# Fitting a helix to the strands of a lipocalin-like protein

The exposed face of a β-sheet poses an awkward chemical problem. Greasy side chains sit beside hydroxyls and charges, so a binder has to cover the former without stranding the latter away from water. Our target, a lipocalin-like domain-containing protein, presented just such a surface to a 78-residue minibinder with three helices.

Target sequence: MKHTLLPVILPFALLLSCTSATTTNTTTAVPITGTWQLVSGTTIAKGDSTTTDYTKGSRMIKIINDSHFAFLKHDLNSPKDSSNHFDAGGGSYTLTGNAYTEHLDYYADRNWEGKTFDFTVTISNDTLIQRGMEKVEGAGIDREIIERYVRVK

Starting binder: NDEADEAEAALEALMELIEEVFEEAEAAGDSAPILDILLDQLEIEKEVVDKNPKLSPAKKRKKYLKIIANGLEVLAEQ

Here is the predicted structure of the unmutated complex.
């Protein structure tokens, strides 16, 4: 089936910086503030993807206010031993349109702490999708990551 | 090769079904964020398989079928 796919990519050349902001100078920032629960994440590396379901076995929320983000993650239904895998971090961010840049100022792993990560964010209904590259040489990370959240009401 | 094409077509049909169910929910005034998330997930996973030139047709088929199975599992929970 050679004709199954329409080249839909061409009308939205988001990676081309050739689109000049001509006469309208209004850039409306994506309204990312709120409390968000992580639902799924896809990592892409070396031509392969792995998708994780974050509604089973663990739960993560991300809180974004006007200047900072924070996330909290813990295991669900862990025994009362030391097996609870707690994770947390946060920092400042900037947002221009859909260009969301995180400064991971607070994190337990020193290879990650202090790094800056650039993402694209989109919101549809009560869904936030965050996508971008993560590279942390000290931790062996070089991947694209897509995180998909629903708003906590 | 035909087997990979059939699995790809089945995945496309699943994505179309999810989109239709999502549109019906929106028309009824319901929020369906899990379906919206699932559609994005399947689109990304399919794109990665589609664009990997190192995958044989047999490996593509296996990956498409796994994507379908995971997607159906999520739908069954809805």
């Amino acid at each position: 089936m050679k004709h199954t796919l329409l080249p839909v990519i061409l009308p939205f050349a988001l990676l081309l910086s050739c689109t000049s902001a001509t006469t309208t100078n209004t850039t409306t920032a994506v309204p990312i503030t709120g409390t968000w629960q992580l639902v799924s994440g896809t990592t892409i590396a070396k031509g392969d993807s792995t998708t994780t379901d974050y509604t089973k076995g663990s739960r993560m929320i991300k809180i974004i206010n006007d200047s900072h983000f924070a996330f909290l993650k813990h295991d669900l239904n862990s025994p009362k031993d030391s097996s609870n895998h707690f994770d947390a971090g946060g920092g400042s961010y900037t947002l221009t349109g859909n260009a969301y840049t995180e400064h991971l100022d607070y994190y337990a792993d020193r290879n990650w702490e202090g790094k800056t990560f650039d993402f694209t964010v989109t919101i549809s209904n009560d869904t936030l999708i965050q996508r971008g590259m993560e590279k942390v040489e000290g931790a062996g990370i070089d991947r694209e990551i897509i995180e998909r959240y629903v708003r906590v009401k | 090769n035909d087997e990979a094409d059939e699995a790809e077509a089945a995945l496309e049909a699943l994505m179309e079904l999810i989109e239709e169910v999502f549109e019906e929910a929106e028309a009824a005034g319901d929020s369906a964020p899990i379906l919206d998330i699932l559609l994005d997930q399947l689109e990304i996973e399919k794109e990665v398989v589609d664009k990997n030139p190192k995958l044989s047709p047999a490996k593509k088929r296996k990956k498409y079928l796994k994507i379908i199975a995971n997607g159906l599992e999520v739908l069954a929970e809805q």

All the structures and binding outcomes here came from computation, not experiment.

At the start, the binder's second helix lay across the target's strands. Binder I37, D40 and Q41 gathered around target R148, while E45 and V48 met the stretch from target I44 to T51. A script chose the mutations, and each trial was compared with the parent, meaning the best design up to that point.

## The middle of helix 2 and the binder's outer positions

Trial 1 introduced S to K at position 31, Q to M at 41 and S to T at 56, and predicted binding was greatly weakened. Yet binder K31 gained a salt bridge with target D126, and M41 kept the glutamine's packing on target T51 and R148 while adding S40. Binder T56, like the serine, stayed clear of the target. Binder E77 ended up near the similarly charged target D53, a possible cost, but the contacts did not fully explain the loss.

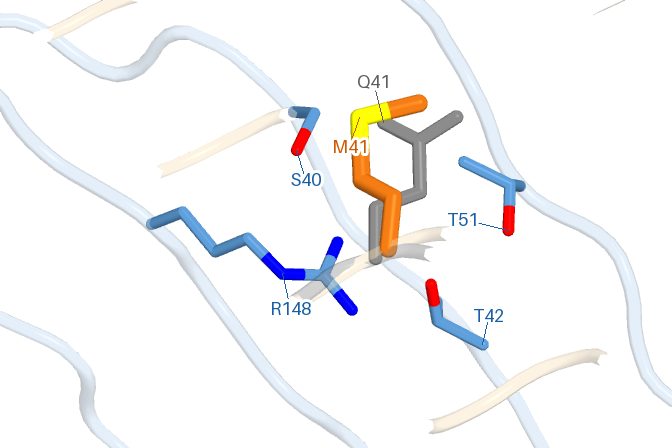
Q to M at position 41 beside target S40, T42, T51 and R148, with the old side chain gray, the new one orange and target residues blue. Throughout, dashed lines are the polar contacts of just the one model drawn; the description keeps to bonds found in a majority of the models.

With Q to M at position 41 and E to D at 45, in trial 2, binding was expected to be much poorer. The complex could not be modelled reliably. In the parent, both residues touched target T51, binder E45 through a hydrogen bond. Losing an amide while shortening an acid may have left that hydroxyl poorly matched.

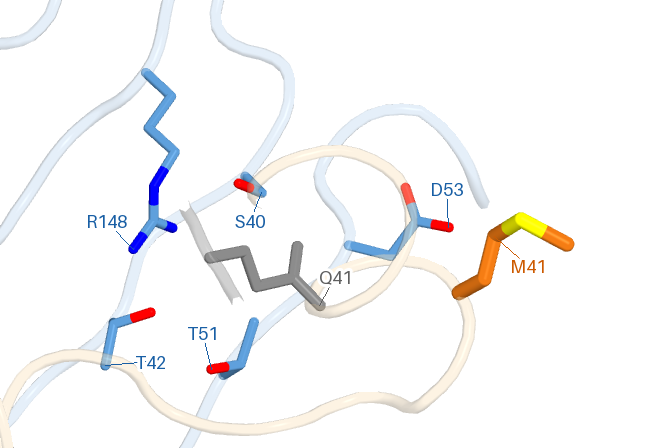
Q to M at position 41, overlaid on the parent's pose, with target S40, T42, T51, D53 and R148.

Trial 3 set N to D at position 1 and K to Y at 46 against the parent, and its predicted binding was superior. Neither position held a steady contact before or after. Elsewhere, binder S31 now packed against target N125 and hydrogen-bonded to D126, so the benefit was presumably indirect. Both mutations were carried forward.

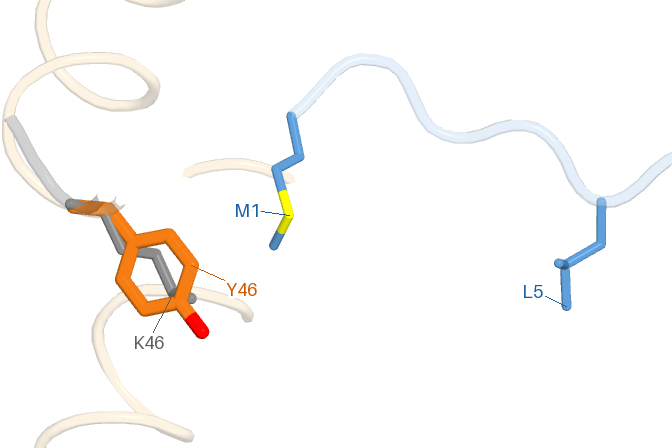
K to Y at position 46, with target M1 and L5.

When trial 4 brought in M to A at position 15 and Q to L at 41, modelled binding fell sharply. No dependable binding arrangement emerged. Binder M15, in helix 1, had been away from the interface, though trimming it could have loosened the fold. Leucine put a branched hydrocarbon where the polar Q41 had met target T51 and R148.

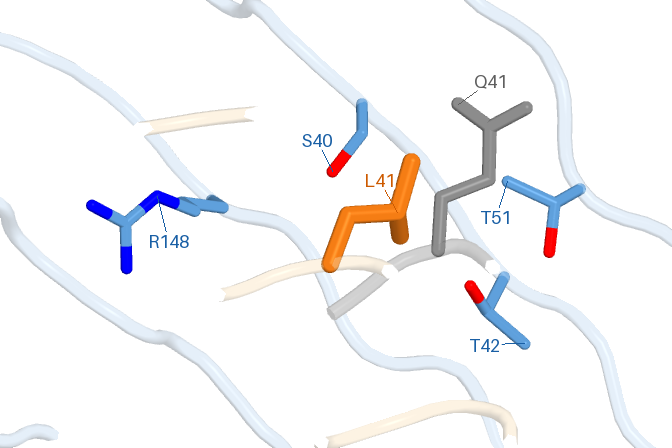
Q to L at position 41, with target S40, T42, T51 and R148.

## Around target R148 and T51

Making D to I at position 40 and E to Y at 45, in trial 5, gave a far poorer binding prediction. The binder's placement became uncertain. Its D40 had packed on target I129 and R148 and formed a salt bridge with the arginine. Isoleucine could supply packing but no charge, and tyrosine put a bulky ring beside target T51.

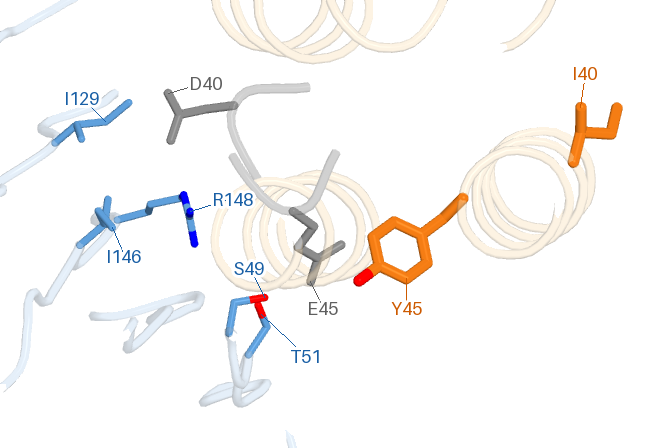
D to I at position 40 and E to Y at 45, overlaid on the parent's pose, with target S49, T51, I129, I146 and R148.

The trial 6 variant carried E to F at position 12, D to N at 40 and E to N at 45, and was computed to bind far less well than the parent. Again there was no trustworthy pose. Asparagine nearly matches aspartate in shape but cannot form a salt bridge with target R148, which suggested that charge mattered. However, the T51 partner changed too, as did the noncontacting binder residue 12.

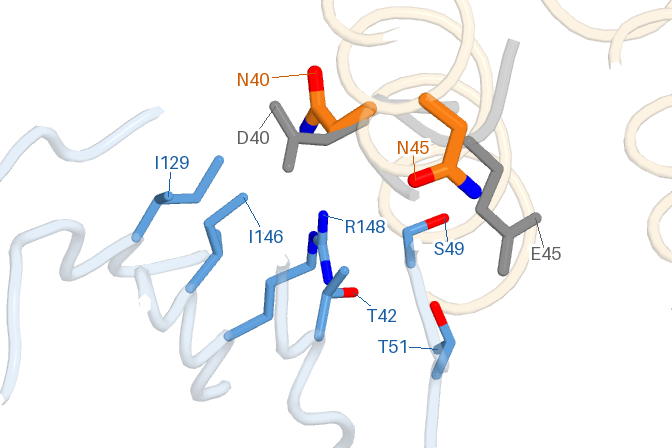
D to N at position 40 and E to N at 45, with target T42, S49, T51, I129, I146 and R148.

When E to D at position 3, Q to M at 41 and E to K at 43 entered in trial 7, predicted binding dropped steeply. Binder positions 3 and 43 stayed off the target. M41 preserved the packing on target T51 and R148, but binder S31 lost its hold on target N125 and D126. Every methionine variant at 41 had fared badly, hinting that the amide was useful, though methionine never came alone.

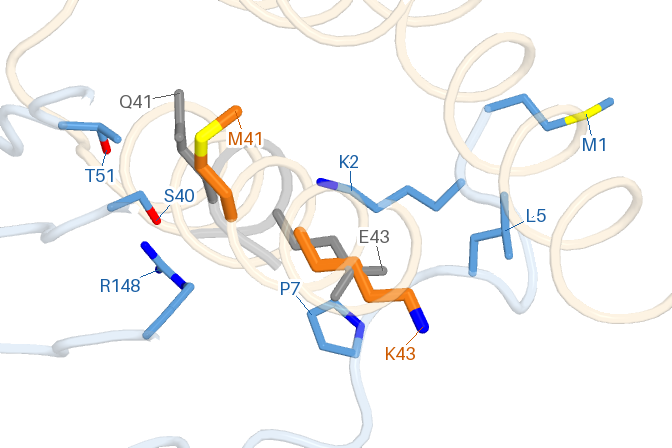
Q to M at position 41 and E to K at 43, with target residues including S40, T51 and R148.

With L to F at position 39 and D to P at 40, in trial 8, binding was likely to be much worse. The model found no convincing way to dock the binder, whose L39 had made no lasting target contact. Proline removed the charge facing target R148 and, lacking a backbone NH, probably disrupted helix 2 as well.

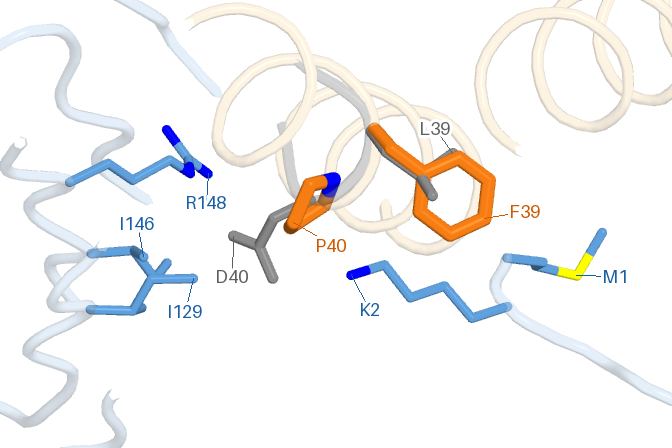
D to P at position 40 and L to F at 39, overlaid on the parent's pose, with target residues including I129, I146 and R148.

## The start of helix 2 and the target's N125 loop

Trial 9 compared E to R at position 19, I to A at 37 and Y to F at 46 with the parent, and predicted binding was inferior. Binder I37 had covered target V39, T127 and R148, whereas alanine reached only R148, plausibly leaving a gap. Binder residue 19 lost its contact with target K2, and 46 remained uninvolved. New contacts from binder P33, I34 and D36 apparently did not compensate.

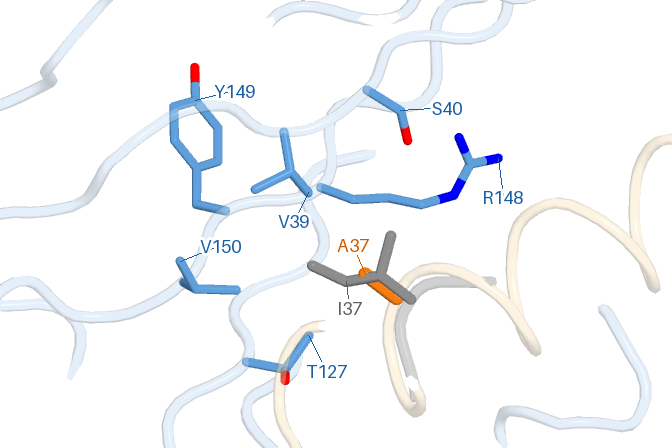
I to A at position 37, with target V39, S40, T127, R148, Y149 and V150.

When trial 10 introduced F to V at position 22, S to E at 31 and E to L at 77, modelled binding was weakened. The pose shifted, and binder E31 traded the serine's contacts for a salt bridge with target K153 and an uncomfortable approach to the acidic D126. Binder L77 gave up the salt bridge to target K56. Position 22 had no steady contact in either form.

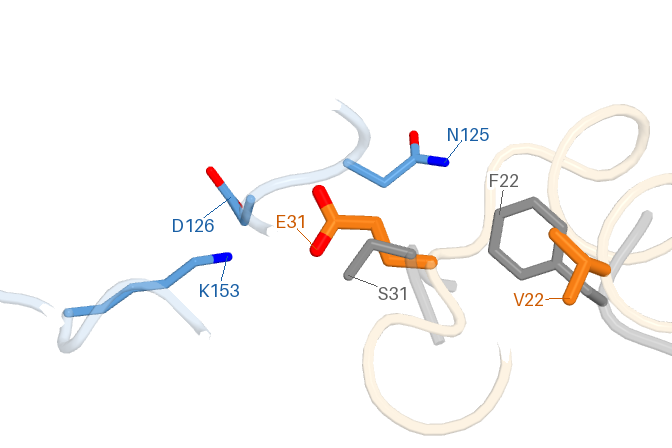
S to E at position 31 and F to V at 22, with target N125, D126 and K153.

With S to E at position 31, D to F at 36 and I to V at 44, in trial 11, binding was expected to be better. In a shifted pose, binder F36 exchanged the aspartate's hydrogen bond to target T127 for packing across S124, N125 and T127. Binder E31 made side-chain and backbone hydrogen bonds with target N125, which F22 also touched. Binder V44 settled on target I146, which the isoleucine had only grazed.

A ring can lie flat over small polar residues, which may have helped, but no mutation could be credited alone. E31 had also appeared in trial 10, so its value probably depended on its surroundings. All three mutations joined the parent.

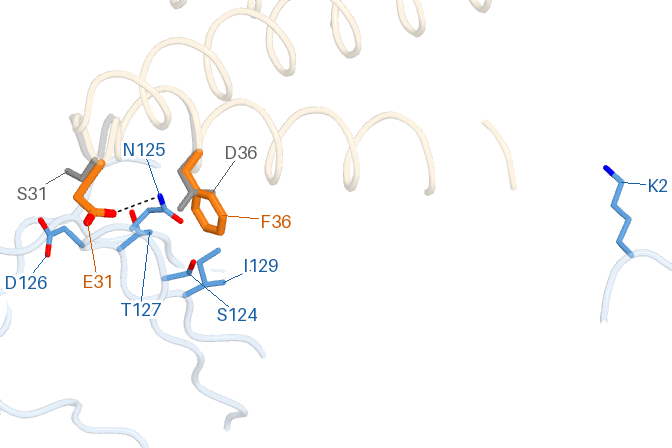
D to F at position 36 and S to E at 31, with target residues including S124, N125, D126 and T127.

## Along helix 2, from target V39 to S49

Trial 12 tested I to W at position 37 and E to Q at 45, and its computed binding was far inferior to the parent's. Binder Q45 kept the hydrogen bond to target T51. W37 still touched target V39 and R148 but swapped T127 for S40, while binder E31 lost its grip on target N125 and approached D126. The large indole may have displaced this end of the helix.

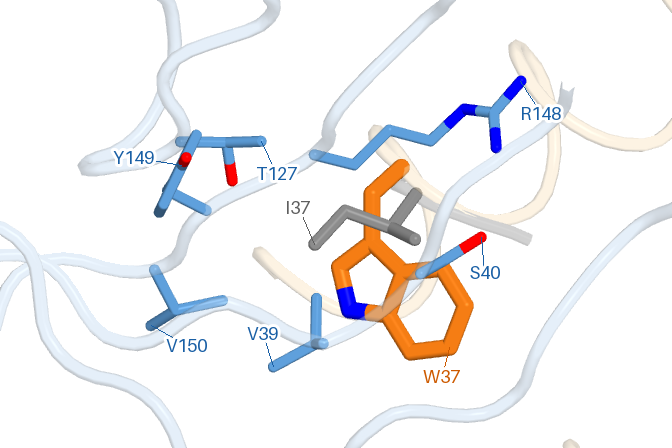
I to W at position 37, with target V39, S40, T127, R148, Y149 and V150.

When E to S at position 45 and V to E at 48 were introduced in trial 13, predicted binding was much weakened. Binder S45 still hydrogen-bonded to target T51. Binder V48 had packed on target I44, D48 and S49, and glutamate kept only I44 and S49. An acid plausibly suited neither the hydrophobic isoleucine nor the neighboring aspartate.

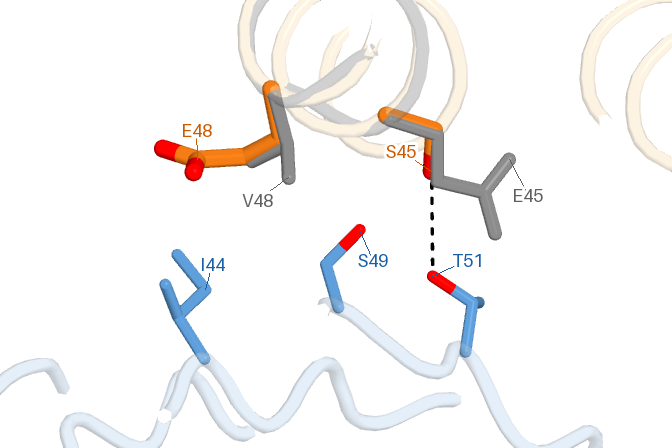
V to E at position 48 and E to S at 45, with the parent overlaid on the new pose beside target I44, S49 and T51.

With I to L at position 37 and E to T at 45, in trial 14, binding was expected to be comparable, and the parent was retained. The pose moved, and binder L37 kept the isoleucine's contacts while adding target I129 and Y149. Binder T45 only brushed target T51, so that hydrogen bond seemed dispensable here. Perhaps offsetting the added packing, binder Q41 lost a hydrogen bond the parent made to target S40, D40 stopped packing on target R148, and E31 neared target D126.

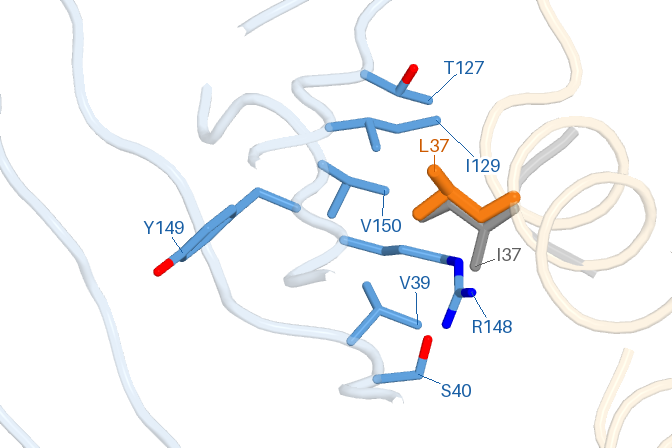
I to L at position 37, with target V39, S40, T127, I129, R148, Y149 and V150.

Trial 15 set I to E at position 34, I to Q at 37 and V to W at 48 against the parent, and predicted binding was much inferior. No reliable complex formed in the model. Both binder isoleucines had covered target V39, which polar replacements would likely shield poorly. Tryptophan may also have crowded target I44 and S49.

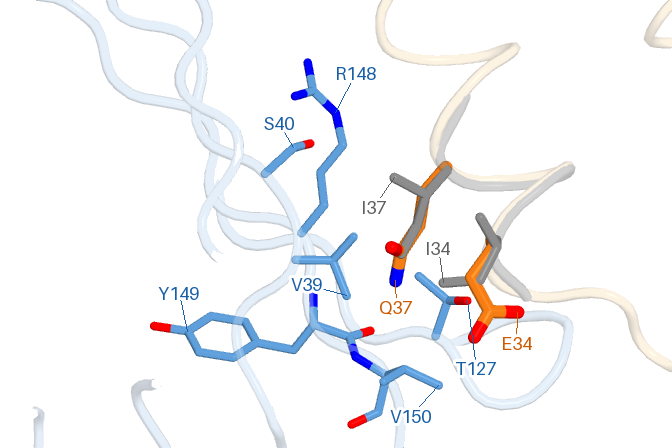
I to Q at position 37 and I to E at 34, overlaid on the parent's pose, with target residues including V39, T127, R148 and V150.

When trial 16 introduced L to A at position 11, D to V at 40 and E to Y at 45, computed binding fell a long way. The pose was unresolved. Binder L11 had not contacted the target but may have supported the fold. As in trial 5, a hydrocarbon replaced the acid facing target R148, and a ring replaced the partner of T51.

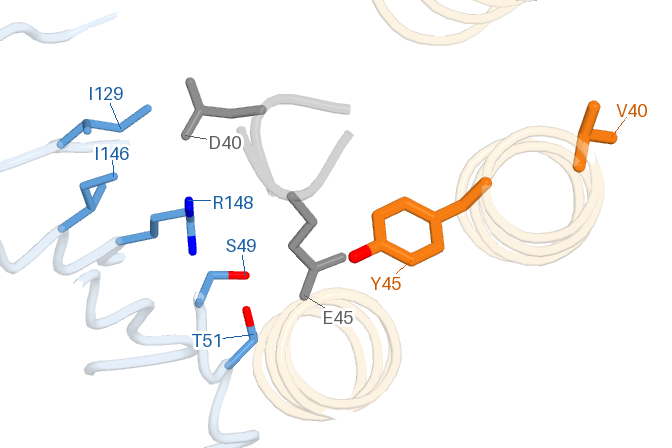
D to V at position 40 and E to Y at 45, overlaid on the parent's pose, with target S49, T51, I129, I146 and R148.

## What the site asked of a binder

The best design came from trial 11 and carried D1, E31, F36, V44 and Y46. Its interface was confidently modelled, and its predicted binding was far better than the starting design's.

Final binder: DDEADEAEAALEALMELIEEVFEEAEAAGDEAPILFILLDQLEVEYEVVDKNPKLSPAKKRKKYLKIIANGLEVLAEQ

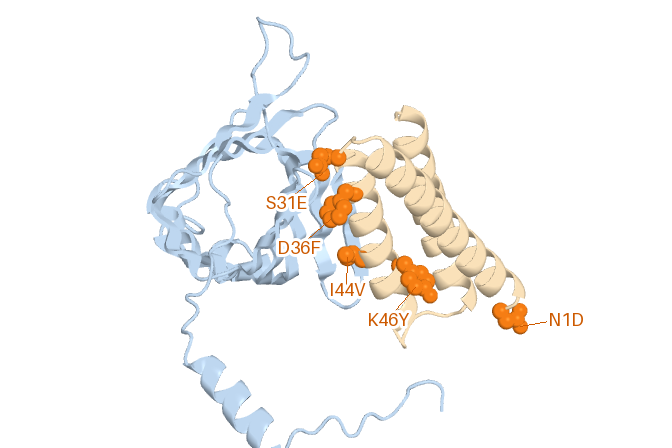
The final complex, with the target pale blue, the binder pale orange and side chains that differ from the start shown as orange spheres.

The predictions favored an acid at binder position 40 against target R148, and glutamine at 41 beside target S40 and T51. Every replacement at either position fared much worse, though always alongside other mutations. Around that polar center, they favored aliphatic side chains: isoleucine at 34 and isoleucine or leucine at 37 over target V39, valine at 44 on target I146, and valine at 48 on target I44.

At the target's N125 loop, the favored combination was an aromatic ring at binder position 36 with a hydrogen-bonding glutamate at 31. Binder E45 served target T51, although threonine was tolerated together with L37. At the rim, binder K63 and E77 paired with target D48 and K56.

The predictions argued against proline within helix 2, loss of the charge at 40, hydrophobic residues at 41, very small, bulky or polar residues at 37, and acids pressed toward target D48 or D126.